Client: The target is the conjugal transfer protein TraR from Rhodospirillales.

Target sequence: MTDRKDIDLAKLRTRLEERRAEILAHSTHSEDYRKPVELDQQAVGRLSRMDALQNQEMHLEQERRRAIELERIEKTLKRMDDDEYGHCHNCGELIQAKRLEFDPTTPLCVDCADHVSHV

Starting minibinder: MEALRRYLRYNRLGLEVVMSYIVDSEDIEEAKRLLRRHFRRQGLREEGERFLEEFTEEDFREILYLFENIPDPEAFLRAFLEVLERIVDRAAQ

Structure prediction before any mutation:
Amino acid sequence: MTDRKDIDLAKLRTRLEERRAEILAHSTHSEDYRKPVELDQQAVGRLSRMDALQNQEMHLEQERRRAIELERIEKTLKRMDDDEYGHCHNCGELIQAKRLEFDPTTPLCVDCADHVSHV
Amino acid sequence: MEALRRYLRYNRLGLEVVMSYIVDSEDIEEAKRLLRRHFRRQGLREEGERFLEEFTEEDFREILYLFENIPDPEAFLRAFLEVLERIVDRAAQ
């Protein structure tokens, strides 16, 4: 099962490792956005304070999204290491190659994803 | 056609399934068979048939080209949705 010919596992792993490095480097750079906003009440008006708080909320949401992506990457890399990568988490069948090319961290084959998307 | 348009715009998982059925198919007829089943499963049988009548080989090739040439997933999905909405627009006329 680890010898699939329809995907380039090494390329997918490299993409994930590079994305992980980008996220980790960005998180280090963005760490100060998590701290409470320091407001200079002498120099700033009310609208400027609201803009600063809104900017902090945007960055915190972006950091949350990157943390979720990082977790998915780590789980996927572990599956690659365990020779379990590329199998649907629900039914065990192989996940389609282009689906993995689109999102290497996707957990479901298209058929299982289809059933989950039903109304 | 508005129900299908809303589905494609606002159901991310569904849009990704539609994308997968198109890009993983060997030809447009296989893609259409899978999409027909999908739209029926989603309760969009009649709108799905009208969409598929307007889904052309040109659209299929354009989508494959976009997939191969837009590496950022979010940018691809935006371009992909634009192609799909043009098909919806044709089917709505």

Consultant: All the structures and binding outcomes here are computer predictions, not measurements.

Client: The first mutant changes the binder by E16→R, F67→I and L77→K. What happens?

Consultant: Binder E16 and L77 lie against target F102, and binder F67 against target K98. Predicted affinity falls sharply, and the starting design remains the running best. The mutant has no reliable binding position, so its contacts are unknown. Positive charges beside the F102 ring and less cover for K98 could both be costly.

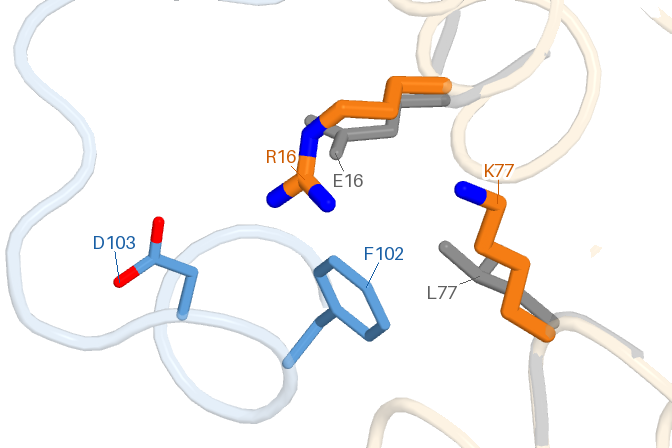
E16→R and L77→K are overlaid on the earlier pose near target F102 and D103, with old side chains gray, new ones orange and target residues blue. Each close-up shows one of several predicted models, with close polar atoms joined by dashes; the text counts only contacts that most of the models share.

Client: What about V23→D, R41→K and P73→V?

Consultant: In the binder, V23 touches target K98, R41 forms a salt bridge with target D114, and P73 meets target F102. There is a large fall in predicted affinity, and no dependable complex emerges. Lysine keeps arginine's charge but lacks its broad hydrogen-bonding tip, which may matter at D114. Either other mutation could also be responsible.

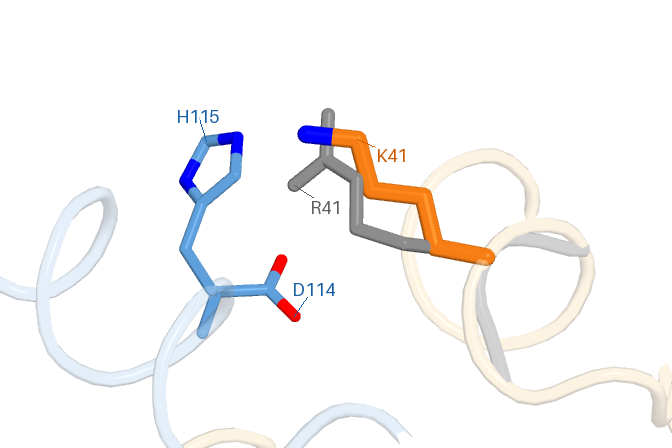
R41→K is overlaid on the earlier pose beside target D114 and H115.

Client: How do L13→E, H38→M and Q42→H fare?

Consultant: Binder L13 rests on target V116 and S117, and binder H38 hydrogen-bonds to target D114. Binder Q42 hydrogen-bonds to target S117 and touches target H118. Predicted affinity rises, making this the running best.

The new H42 hydrogen-bonds to both the side chain and backbone of D114, as well as to S117. M38 lies against D114 without a hydrogen bond, and E13 only grazes its neighbours. Elsewhere, binder Y7 gains a hydrogen bond to S117, and binder R41 meets target H115. The bonding around H42 plausibly outweighs the losses, though no mutation is tested alone.

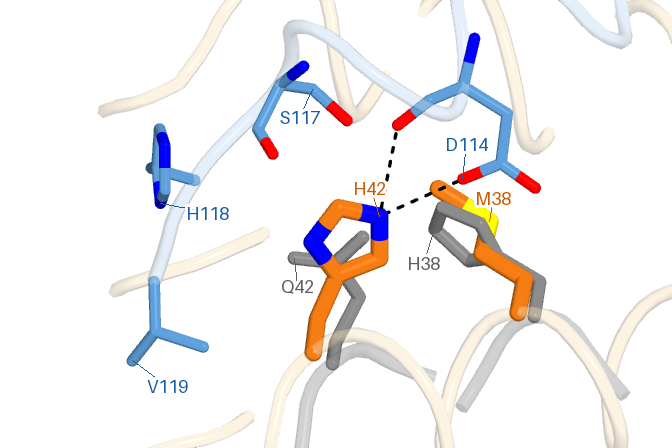
Q42→H and H38→M appear with target D114, S117, H118 and V119.

Client: With those carried forward, what do G14→A, Y21→H and F67→Y do?

Consultant: Binder G14 skims target S117, and binder F67 leans on target K98. Binder Y21 covers target V110 and hydrogen-bonds to target D111 and D114. Predicted affinity falls steeply, leaving the binder's placement uncertain. Histidine is shorter than tyrosine and may fail to reach the aspartates while covering the valine.

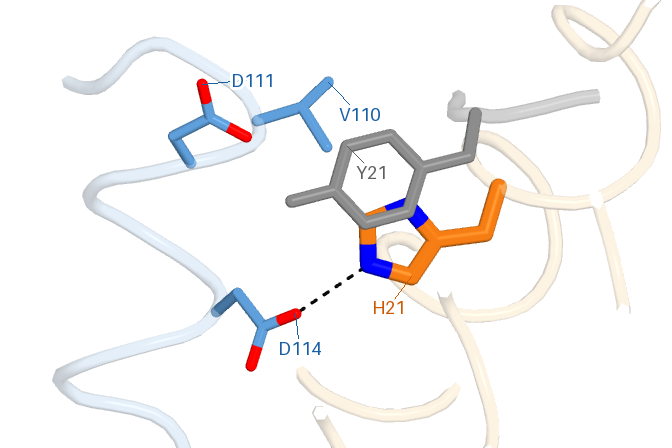
Y21→H is shown with target V110, D111 and D114.

Client: And V23→A with H42→Y?

Consultant: Binder V23 contacts target K98, while binder H42 bonds to target D114 and S117. This pair brings a large fall in predicted affinity, with no trustworthy bound structure. Tyrosine probably cannot reproduce the hydrogen-bond geometry of the compact histidine ring, although trimming the valine may also hurt.

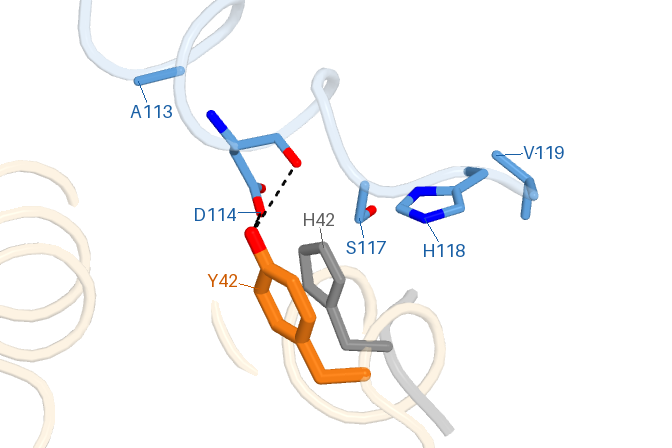
H42→Y is drawn among target A113, D114, S117, H118 and V119.

Client: What comes of L44→I, F67→I and E68→L?

Consultant: Binder L44 is in a loop with no lasting target contact. Binder F67 and E68 both engage target K98, through packing and a salt bridge respectively. Predicted affinity falls far below the running best, and the new contacts cannot be assigned. Lysine offers both a nonpolar stem and a charged tip, and this mutant may loosen the hold on both at once.

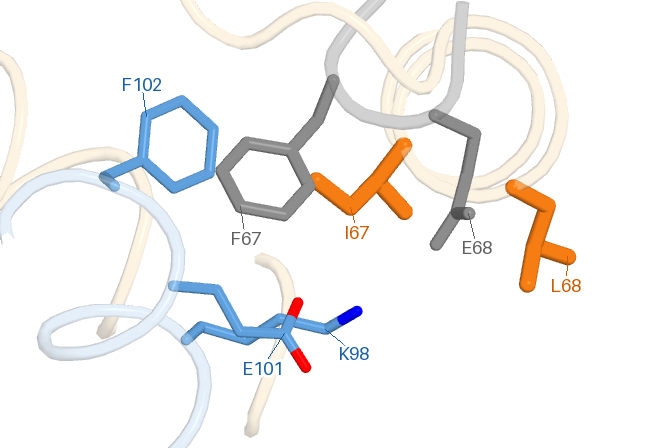
F67→I and E68→L appear beside target K98, E101 and F102.

Client: Suppose the mutations are E47→L, F67→Y and P73→K?

Consultant: Binder E47 makes no consistent contact, while binder F67 and P73 meet target K98 and F102 respectively. The fall in predicted affinity is large, and no clear binding mode remains. An added hydroxyl and a charge may disturb this packing, but the cause is unresolved.

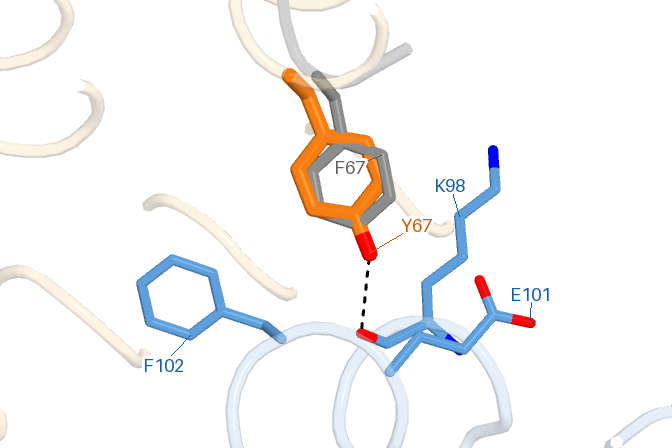
F67→Y is shown near target K98, E101 and F102.

Client: How about N11→T, S20→Y and Y21→R?

Consultant: Binder N11 brushes the target's tail, S117 to V119. Binder S20 hydrogen-bonds to target R99, binder Y21 to target D111 and D114, and both touch target V110. Predicted affinity falls heavily, without a credible pose to inspect. Arginine might seem suited to the aspartates, but it gives up the aromatic ring over V110, which is one possible explanation.

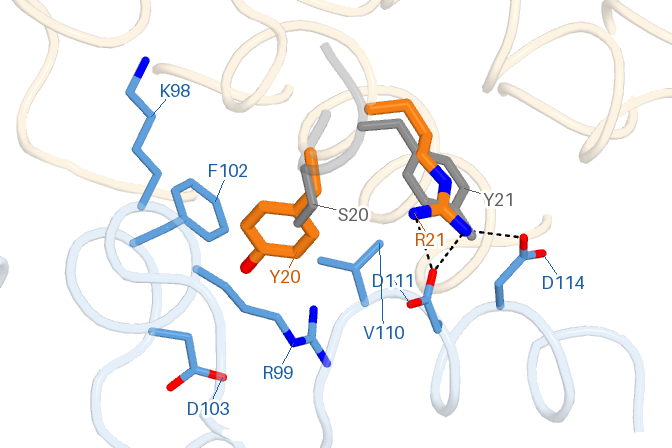
Y21→R and S20→Y are drawn with target residues including R99, F102, V110, D111 and D114.

Client: What happens with V17→K, M19→D and H42→Y?

Consultant: Binder V17 nestles against target V110, A113 and D114, binder M19 touches target F102, and binder H42 bonds to target D114 and S117. Predicted affinity falls a long way, and the binder cannot be placed reliably. Putting charges at nonpolar contacts probably carries a penalty for stripping away their water, on top of any cost of losing the histidine.

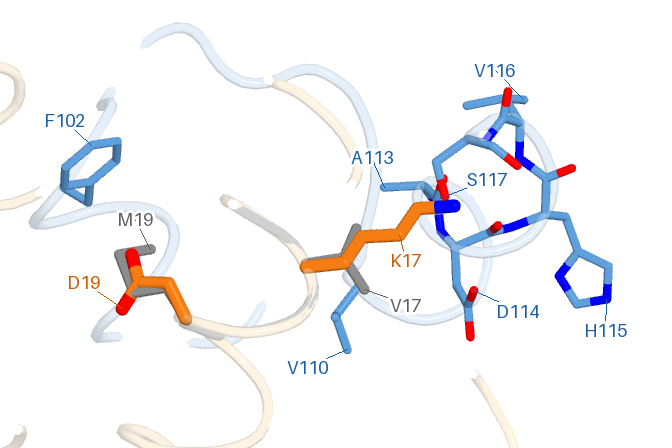
V17→K and M19→D are overlaid on the earlier pose near target F102, V110, A113 and D114.

Client: And E16→K, V17→L and H42→Y?

Consultant: Binder E16 touches target F102 and sits near the like charge of target D103. Binder V17 and H42 have the contacts just described. Again predicted affinity falls sharply, with no settled complex. Any relief of charge repulsion is evidently insufficient. H42→Y recurs in these losses, which suggests the histidine matters, but it always comes with other mutations.

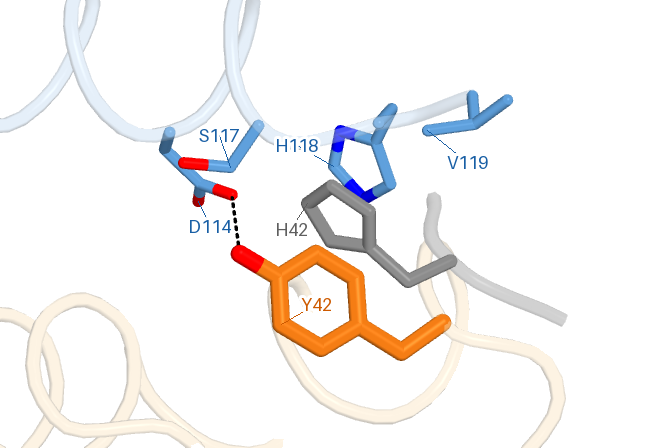
H42→Y appears with target D114, S117, H118 and V119.

Client: What do Y7→K and F67→W give?

Consultant: Binder Y7 hydrogen-bonds to target S117, and binder F67 lies along target K98. Predicted affinity rises, and both mutations join the running best.

W67 spans target K98 and F102, while K7 touches target V119 and hydrogen-bonds to its backbone. Binder M38 and H42 also meet V119, although binder E68 loses its salt bridge to K98. The broader tryptophan ring may cover its patch more fully, and the hold on the target's tail may contribute too.

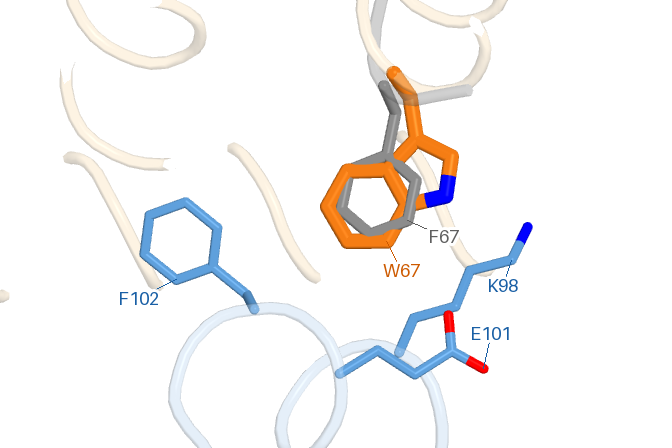
F67→W is shown beside target K98, E101 and F102.

Client: From there, what about E16→D, M38→I and L44→K?

Consultant: Binder E16 rests on target F102 near target D103, binder M38 on target D114 and V119, and binder L44 now on V119 too. The result is a steep fall in predicted affinity and an uncertain pose. Shortening the glutamate, replacing flexible methionine with branched isoleucine, or charging the loop could each spoil the fit.

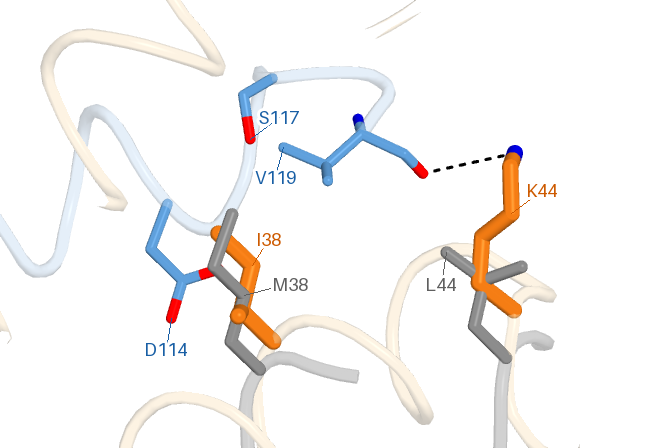
M38→I and L44→K are drawn with target D114, S117 and V119.

Client: How does the mutant with S20→F, D59→E and F76→L do?

Consultant: Binder S20 hydrogen-bonds to target R99 and touches target V110. Binder D59 has no persistent contact, and binder F76 only just reaches target F102. Predicted affinity rises, so this becomes the running best.

F20 gives up the hydrogen bond but fits against target K98, R99, F102 and V110. L76 settles onto F102, and E59 still makes no stable contact. Binder E16 gains a salt bridge to R99 and no longer crowds target D103. Binder E13 meets target A113 and binder Y21 regains a bond to target D111, while binder M38 leaves target V119. Phenylalanine filling space among nonpolar groups and long side-chain stems is a likely contributor, though its effect is not isolated.

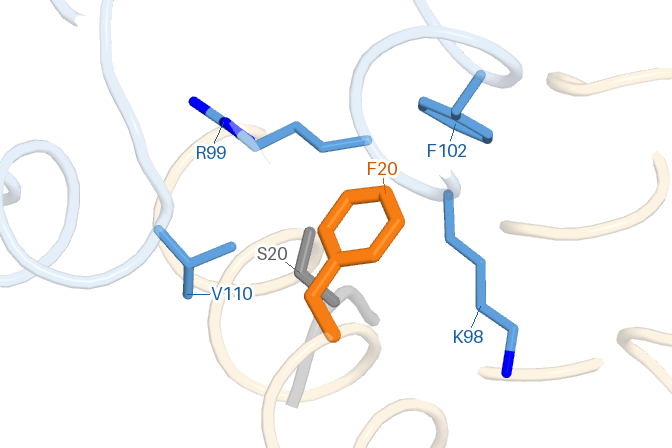
S20→F appears among target K98, R99, F102 and V110.

Client: On that background, what follows from E13→Y, V23→A and L76→I?

Consultant: Binder E13 now forms a salt bridge with target R99 and touches target A113. Binder V23 hydrogen-bonds through its backbone to target K98, and binder L76 contacts target F102. Predicted affinity falls greatly. A23 keeps the backbone bond, but Y13 merely grazes target S117 and I76 has no sustained contact. Losing the salt bridge and the packing on F102 seems the likeliest explanation.

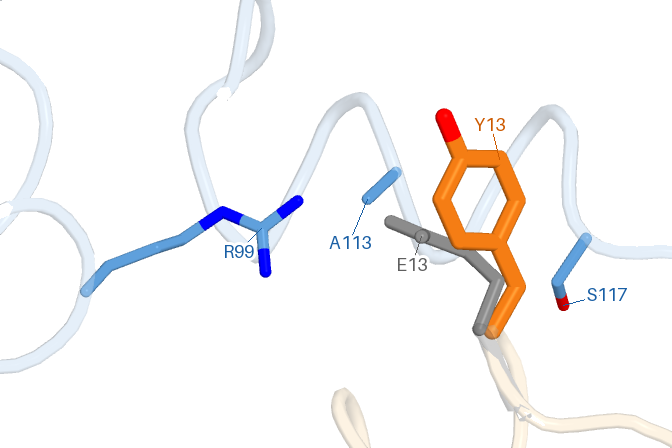
E13→Y is shown with target R99, A113 and S117.

Client: What about E13→D, W67→Y and P73→K?

Consultant: Binder E13 pairs with target R99, binder W67 covers target K98 and F102, and binder P73 touches F102. Predicted affinity falls, though less severely. D13 only brushes target S117. Y67 stays on K98 and hydrogen-bonds to its backbone but loses F102, which K73 still touches. The salt bridges from binder E16 to R99 and binder D24 to K98 also disappear. Aspartate may be too short, and tyrosine too narrow, to preserve the arrangement.

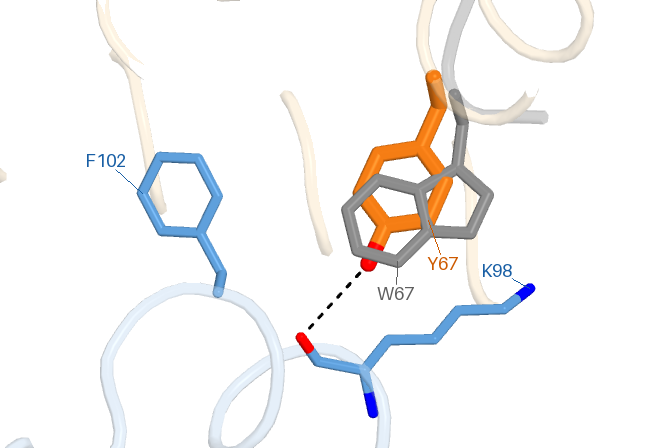
W67→Y is drawn beside target K98 and F102.

Client: And G14→S with W67→Y?

Consultant: Binder G14 lightly touches target S117, and binder W67 spans target K98 and F102. Here too predicted affinity falls. S14 makes the same faint contact as glycine, while Y67 again gains a bond to the K98 backbone and loses F102. This suggests that aromatic coverage is worth more than that hydrogen bond, although serine could have a cost of its own.

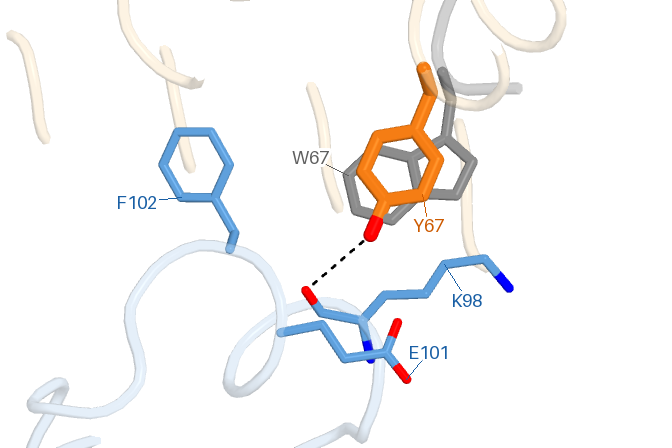
W67→Y appears with target K98, E101 and F102.

Client: What do G14→T, V17→K and V23→Q do?

Consultant: Binder G14 skims target S117, binder V17 sits against target A113 and D114, and the backbone of binder V23 bonds to target K98. Predicted affinity falls by a wide margin, and no convincing pose is found. Despite the nearby aspartate, lysine may be too long and polar for valine's place, and threonine may crowd the space at glycine.

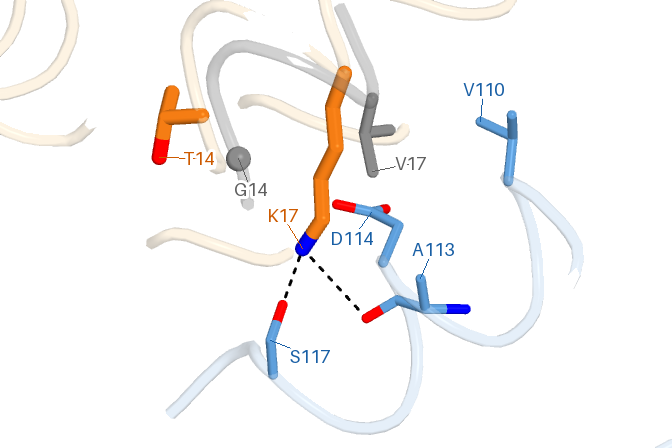
V17→K and G14→T are shown near target V110, A113, D114 and S117.

Client: Which design is best overall?

Consultant: It is the one carrying Y7→K, L13→E, S20→F, H38→M, Q42→H, D59→E, F67→W and F76→L. Its predicted affinity is far above that of the start, and its interface is modelled with confidence.

Final sequence: MEALRRKLRYNREGLEVVMFYIVDSEDIEEAKRLLRRMFRRHGLREEGERFLEEFTEEEFREILYLWENIPDPEALLRAFLEVLERIVDRAAQ

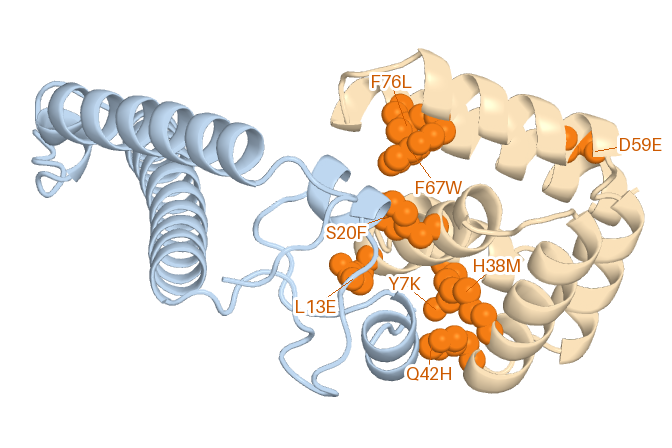
The whole final complex has the target in pale blue and the binder in pale orange, with side chains that differ from the start as orange spheres.

Client: So what does this target want from a binder?

Consultant: The predictions favor broad nonpolar cover around target F102 and the stems of target K98 and R99. On the binder, that means aromatic rings at F20 and W67, supported by M19, P73, L76 and L77. Acidic side chains meet the charged tips, with binder E13 and E16 pairing with R99, and binder D24 with K98.

Around target D111 and D114, they favor hydrogen-bond donors and positive charges, supplied by binder Y21, R37, R41 and H42. Compact V17 and flexible M38 on the binder add packing, and binder K7 reaches target V119.

They disfavor mutants that put charges at binder positions 17 or 19, shrink the ring at 67, or replace Y21 or H42. Even mild-looking swaps such as E13→D and L76→I accompany lost contacts. Because the mutations come in groups, these preferences at individual positions remain inferences.